Nanobody design against an ImmA/IrrE family metallo-endopeptidase

This site poses the problem of covering greasy and polar groups at once. The target, an ImmA/IrrE family metallo-endopeptidase from the Terrabacteria group, presents leucines and a methionine among serines, charged side chains and loop backbone. A binder has to bury the former without stranding the hydrogen-bonding groups beside them. Every structure and outcome here is a computer prediction, and none is a laboratory measurement.

Target sequence: MREASEIELIWAENLPDGVLGATNGKQIWLSSKQFQTERRCTLTHELVHIELGHDGCQPVAVEKQVCVEAARRLITIDQLRTWLPWALSMEELAECLWVDEDTLKARLENLTAEELQELSTVLSD

Starting nanobody: QVQLQESGGGLVQPGGSLRLSCAASGTDFYLNIVGWYRQAPGKERELVASIFLDDYTDYAESVEGRFTISRDNVKNTLYLQMNSLKPEDTAMYYCRDKRHNSWGQGTQVTVSS

Here is the predicted structure of the unmutated complex.
């Protein structure tokens, strides 16, 4: 397992259209064409790839698993308990959590039974 | 302001079916725990079914397997499909948005032989 200090972050203007980030296991390229919130989510996504030993394109199912893991890192259950009762929309909730909406959807669609019970308590007044 | 309007109640024979609807305005159902409650004469209002994020449903034991809660987020409408109705299901049925502590006016369901 490689130490995180060996990972080089590279800002790129020349990534293919629609590509927000990429990794070869030692370097992470991030598109400079992203908002700060997206950059945060993209970086976490690429770090998950590195931790899982991925160094190239992955199947759709694996990419979904990476998205879910990144979402768990970016959005804790404590943050959801704090912000969910106040937010009026997905957009507002994503802003409060400092993530993009795709990351938020991945998190909410993959709550554990324990997490659901915790959120039910906060939302039931 | 939140407004909830129930419809679809009526008189039905035991074993019959009804589908209740609750149209909402002024709220986004997706992020809310929303549900159906019922109150029979002389009894306290009780939870029948609730739904959160389309994937997380809860049912009263007495209706599980017979009733199905669902919603249409485009129409902002909550549904309750009630099958195999029994006389004990007779009650006024209410739609509720827990976030706003809002209730509809209710729709009467009467199951009689």
């Amino acid at each position: 397992m490689r130490e995180a200090s060996e990972i080089e972050l590279i800002w790129a203007e020349n990534l293919p259209d629609g590509v927000l980030g990429a990794t070869n296991g030692k370097q992470i390229w991030l598109s400079s064409k992203q908002f700060q919130t997206e950059r945060r989510c993209t970086l976490t996504h690429e770090l998950v790839h590195i931790e899982l030993g991925h160094d190239g394109c992955q199947p759709v199912a694996v990419e979904k698993q990476v998205c879910v893991e990144a979402a768990r890192r970016l959005i804790t259950i404590d943050q959801l308990r704090t912000w969910l009762p106040w937010a009026l929309s997905m957009e507002e909730l994503a802003e409060c959590l400092w993530v993009d909406e795709d990351t938020l959807k991945a998190r909410l669609e993959n709550l554990t039974a324990e997490e659901l019970q915790e959120l039910s308590t906060v939302l039931s007044d | 302001q939140v407004q909830l309007q129930e419809s679809g109640g009526g008189l039905v024979q035991p074993g019959g079916s009804l589908r209740l609807s609750c149209a909402a305005s002024g709220t986004d159902f997706y992020l809310n725990i929303v549900g159906w409650y019922r109150q029979a004469p002389g009894k306290e209002r009780e939870l029948v079914a609730s739904i959160f994020l389309d994937d997380y449903t809860d049912y009263a034991e007495s209706v599980e397997g017979r009733f199905t809660i669902s919603r249409d987020n485009v129409k902002n409408t909550l549904y309750l499909q009630m099958n195999s109705l029994k006389p004990e299901d007779t009650a006024m049925y209410y739609c509720r948005d827990k976030r706003h502590n809002s209730w509809g006016q209710g729709t009467q369901v009467t199951v009689s032989s």

Residues are numbered sequentially along each chain, with no antibody numbering scheme. All mutations are in the binder, and each step is compared with the baseline, the best design up to that point.

The first step combines D54N in CDR2 with R99H in CDR3. D54 has no steady contact, while R99 hydrogen-bonds to the backbone of target A87. Predicted affinity increases, and the pair enters the baseline. N54 bonds to the backbone of target L108 and lies against E109, while H99 bonds to the backbone of target P85 and touches P85 and L123. Binder F52 gains contacts, though L53 and Y56 lose some. Removing a negative charge beside the target's E109 may help, but neither mutation can take the credit alone.

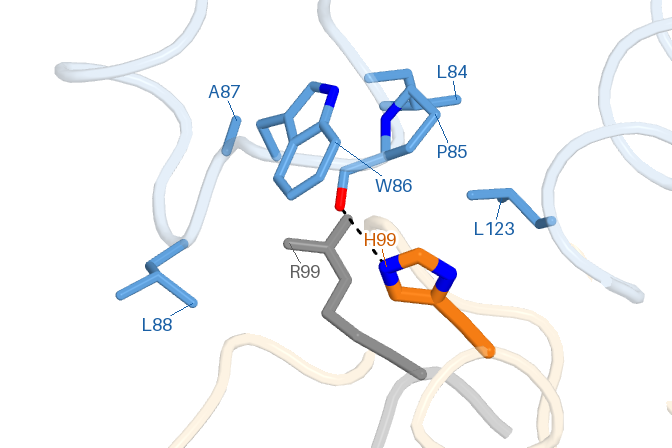
R99H near target P85, A87 and L123, with the old side chain in gray, the new one in orange and target residues in blue. Throughout, dashed lines are the polar contacts of just the one model drawn; a bond that most other predictions lack is treated as absent in the text.

Next come K98L and H99N, both in CDR3. K98 touches and hydrogen-bonds to target S124, and H99 sits against target P85 and L123. The result is a better predicted binder, so both are kept. L98 rests on S124 without the hydrogen bond, and N99 bonds to the backbone of target L84 while still touching L123. In CDR1, binder T27 and D28 gain bonds to the backbone of target L88 and M90, which suggests that the pair lets the whole nanobody seat more closely.

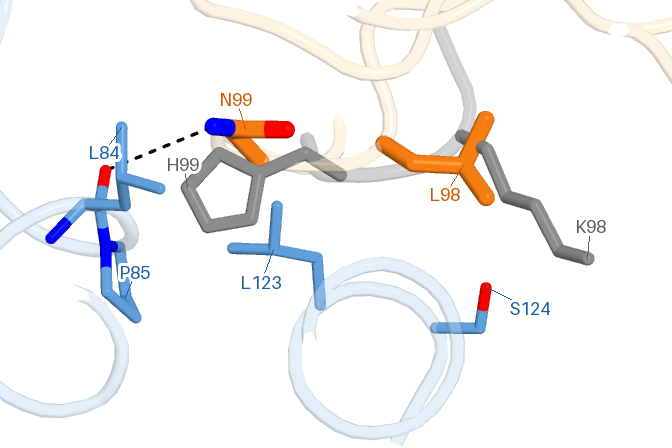
H99N and K98L beside target L84, P85, L123 and S124.

The third step makes T27L and I33H in CDR1. T27 hydrogen-bonds to the backbone of target L88, and I33 lies on target S120 and L123. Predicted affinity is lower, and both are dropped. L27 has no hydroxyl to offer and only grazes L88, while binder D28 loses its hold on target S89 and M90. H33 adds a bond to the S120 backbone, evidently too little to rescue the pair.

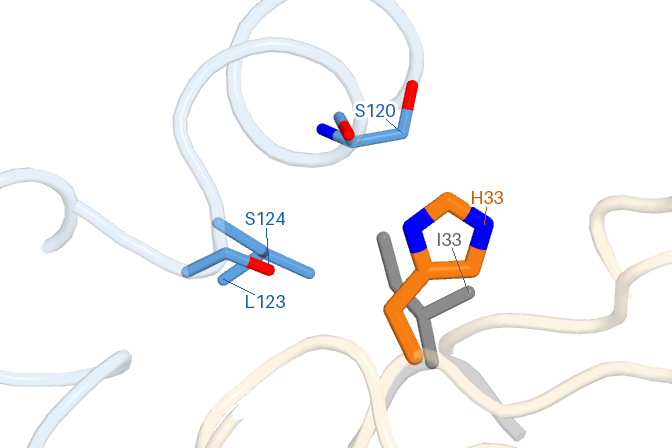
I33H with target S120, L123 and S124.

L31M changes a single CDR1 residue, whose leucine contacts target S89, M90 and L93. This raises predicted affinity and is carried forward. M31 keeps those neighbors and also reaches target A87 and L88. A longer, unbranched side chain probably follows the shape of this loop more closely.

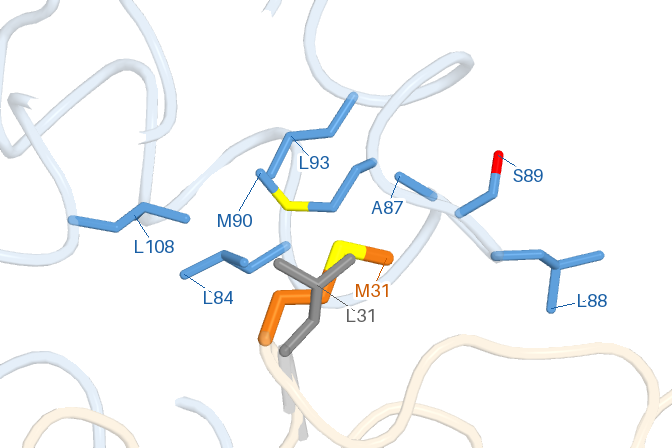
L31M among target A87, L88, S89, M90 and L93.

The step after that is H100N in CDR3, where the histidine bonds to the backbone of target A87 and leans on L88. The variant is a poorer predicted binder and is set aside. N100 finds no steady contact, and binder T27 also lets go of L88. Asparagine can donate a hydrogen bond, but it seems to lack the reach and ring surface that histidine brings here.

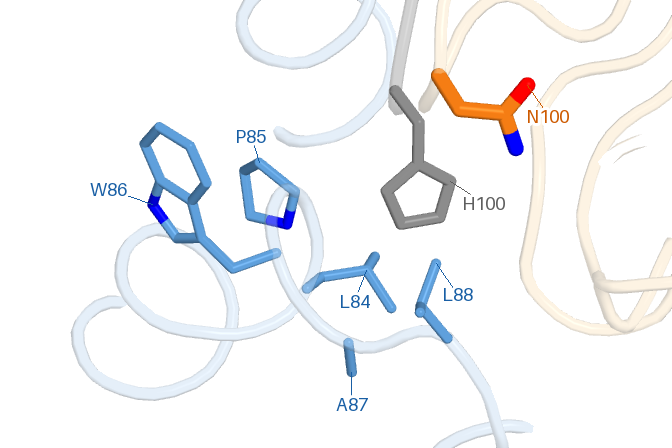
H100N beside target A87 and L88.

L98I moves the branch point of the leucine that rests on target S124. Predicted affinity is essentially unchanged, so the baseline keeps L98. I98 only brushes target L123 and S124, which suggests that close packing here contributes little.

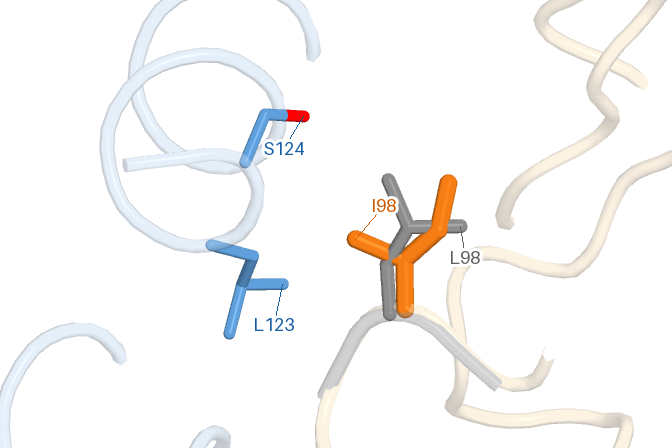
L98I next to target L123 and S124.

F52I and N99Y are made together. F52, in CDR2, spans target L116, L119, S120 and L123, while N99 bonds to the backbone of target L84 and touches L123. Predicted affinity decreases sharply, and the pair is discarded. No reliable bound arrangement emerges, so there are no new contacts to read. Isoleucine may cover too little of the helix, tyrosine may be too bulky for its place, or both.

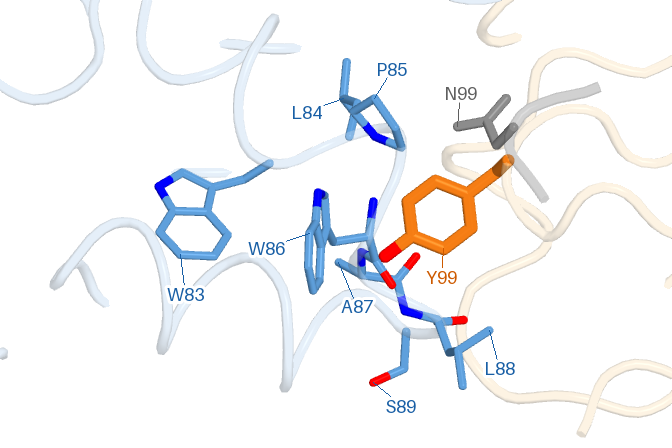
N99Y laid onto the earlier design's pose, near target L84, P85, W86 and A87.

Y30R replaces a CDR1 tyrosine that lies on target M90 and hydrogen-bonds to E109. This is a far poorer predicted binder, and Y30 stays. The variant cannot be placed on the target with confidence. Arginine might seem a natural partner for E109, but the likely lesson is that charge cannot stand in for the ring against M90.

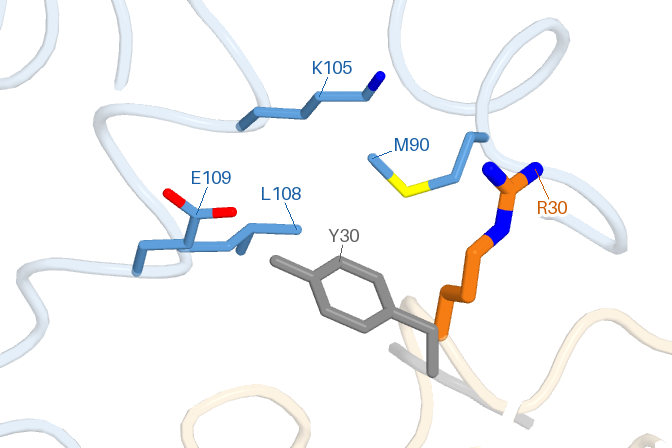
Y30R with target M90, K105, L108 and E109.

The ninth step pairs D28A with Y30W. D28 touches target S89 and bonds to the backbones of L88 and M90, while Y30 contacts target M90 and E109. Predicted affinity is much lower, and neither is kept. A28 retains only the backbone-to-backbone bond with L88. W30 covers M90 and target L108 but makes no bond to E109, and binder T27 loses target L88. Loss of the aspartate's grip on the loop is a plausible cause, though the larger ring may share the blame.

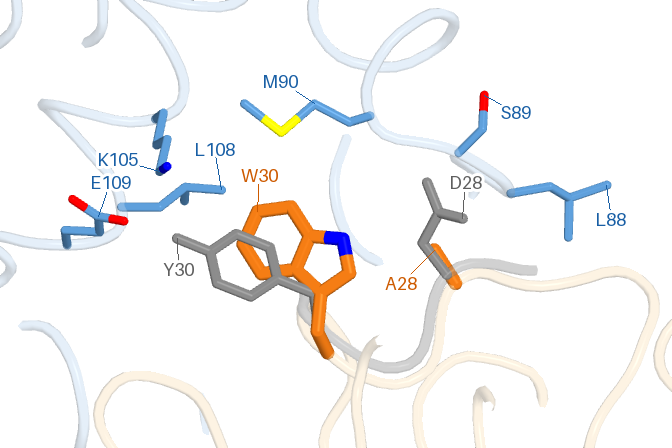
Y30W and D28A near target L88, S89, M90, L108 and E109.

I33V and N99K follow, changing the isoleucine on target S120 and L123 and the asparagine bonded to the backbone of target L84. Predicted affinity decreases, leaving the baseline as it is. V33 keeps the same neighbors, and K99 bonds to the backbones of target L84 and A87 and touches P85. However, K99 leaves L123, and binder T27 and D28 lose their bonds to target L88. The longer lysine may displace CDR1, although the smaller valine could also cost something.

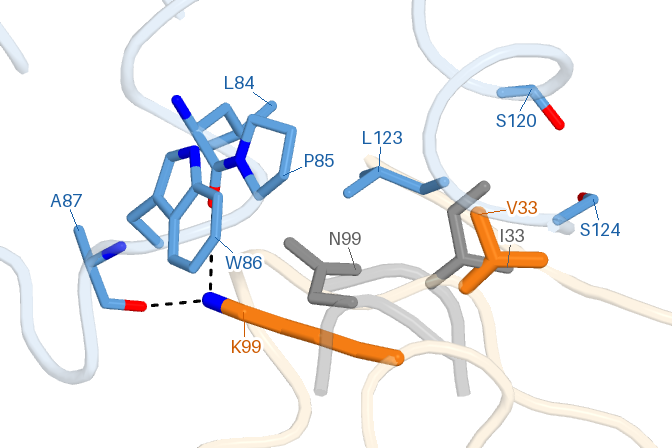
N99K and I33V with target L84, P85, A87, S120 and L123.

I33L alters only the shape of the side chain lying on target S120 and L123. Predicted affinity is higher, and L33 joins the baseline. The leucine touches the same residues, so the contacts do not explain the gain. Branching farther from the backbone may simply give a better fit against the helix.

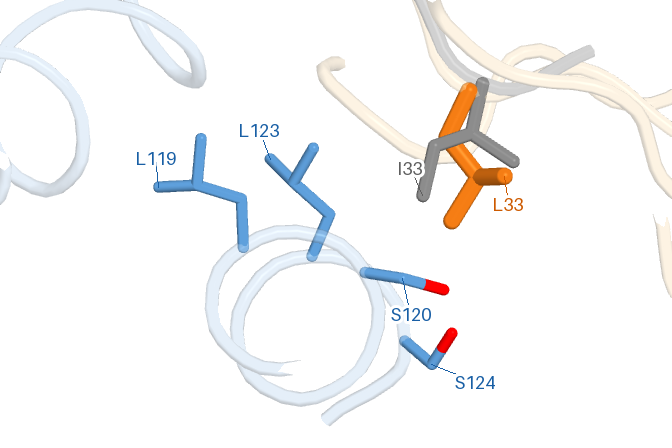
I33L against target L119, S120, L123 and S124.

L33I and N99R then restore the starting residues at both positions. L33 sits on target S120 and L123, and N99 contacts target L84 and L123. Predicted affinity falls steeply, and the baseline stands. I33 keeps its neighbors, while R99 bonds to the backbones of target L84, P85 and A87. As with lysine, position 99 leaves L123, and binder T27 and D28 lose target L88. Undoing I33L presumably explains part of the drop, but the repeated pattern suggests that a long, positive side chain at 99 makes its bonds at CDR1's expense.

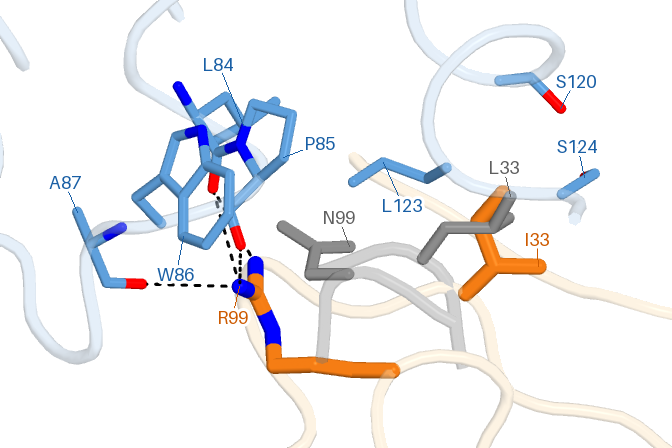
N99R and L33I with target L84, P85, A87, S120 and L123.

N99D swaps the amide that bonds to the backbone of target L84 for a carboxylate of similar size. The variant has lower predicted affinity and is not retained. D99 still touches target L123, but the hydrogen bond is gone. That fits an asparagine donating to a backbone carbonyl, which a charged aspartate cannot do.

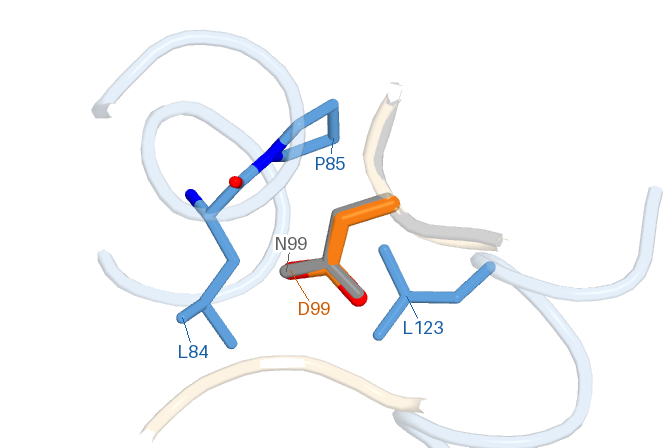
N99D beside target L84, P85 and L123.

M31F and N54L make up the next step. M31 lies along target A87 to M90 and touches L93, while N54 bonds to the backbone of target L108 and contacts E109. Predicted affinity holds about level, and the baseline is unchanged. F31 trades target L88 for L84, and L54 exchanges its hydrogen bond for contact with target L111 and L116. Both positions may tolerate these hydrophobic residues, or a gain at one may hide a loss at the other.

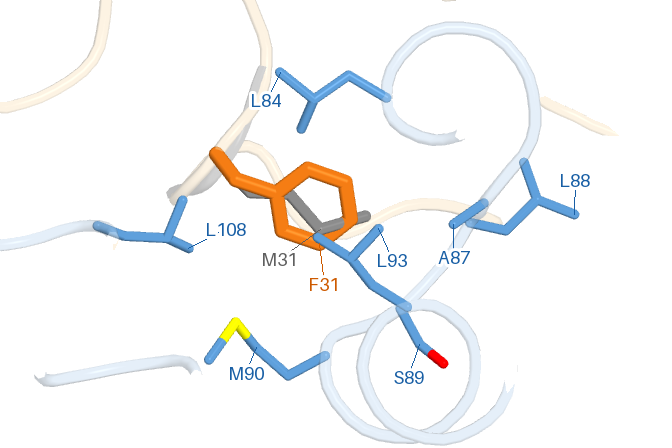
M31F among target L84, A87, L88, S89, M90 and L93.

L53G removes the CDR2 side chain that rests on target L108. It gives a poorer predicted binder, so L53 remains. G53 barely reaches target L116, and neighboring N54 loses its bond to the L108 backbone. The leucine probably both covers a hydrophobic spot and steadies a loop that glycine loosens.

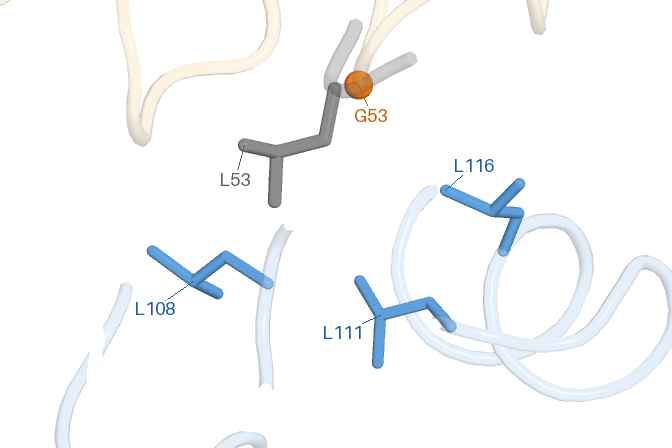
L53G near target L108, L111 and L116.

F52R puts a charge in place of the ring spanning target L116, L119, S120 and L123. Predicted affinity is far lower, and the mutation is rejected. No trustworthy model of the complex results. A leucine-rich surface offers little to compensate a buried charge, and together with the F52I variant this suggests that the broad, nonpolar ring matters.

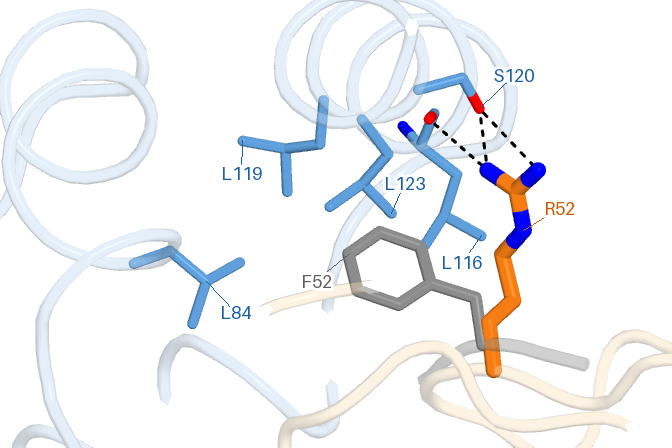
F52R with target L116, L119, S120 and L123.

The best design overall is the baseline reached with I33L. It differs from the start by L31M, I33L, D54N, K98L and R99N, and it is a far better predicted binder, with a confidently modelled interface.

Final nanobody: QVQLQESGGGLVQPGGSLRLSCAASGTDFYMNLVGWYRQAPGKERELVASIFLNDYTDYAESVEGRFTISRDNVKNTLYLQMNSLKPEDTAMYYCRDLNHNSWGQGTQVTVSS

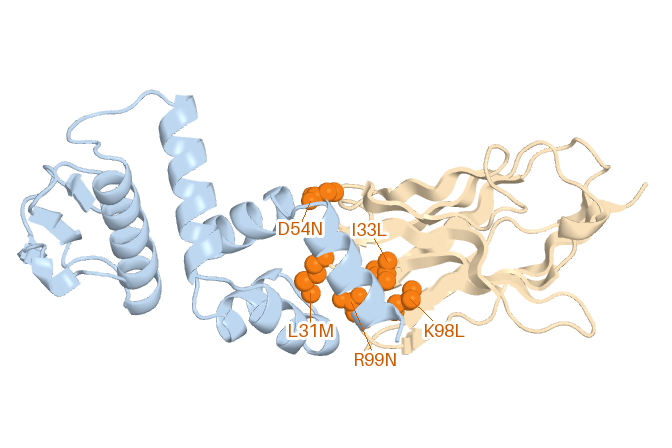
The whole final complex, with the target in pale blue, the binder in pale orange and side chains that differ from the start as orange spheres.

The predictions favor nonpolar cover on the target's helices. On the binder, that means phenylalanine at 52 across target L116 to L123, leucine rather than isoleucine at 33, and leucine at 53 against target L108. They also favor tyrosine at 30 on target M90 and methionine over leucine at 31, along the adjoining loop. Positions 54 and 98 appear more forgiving, though the evidence at 54 comes only from paired mutations.

Along target L84 to M90, the predictions favor short polar groups that meet the backbone: T27, D28, N99 and H100 on the binder. The support is direct for N99 and H100 and comes from paired mutations for T27 and D28. They disfavor arginine at 30 or 52, glycine at 53, aspartate at 99 and asparagine at 100, and probably long or bulky residues at 99. Extra hydrogen bonds at one position are not favored when they come with CDR1 losing its hold on the target's loop.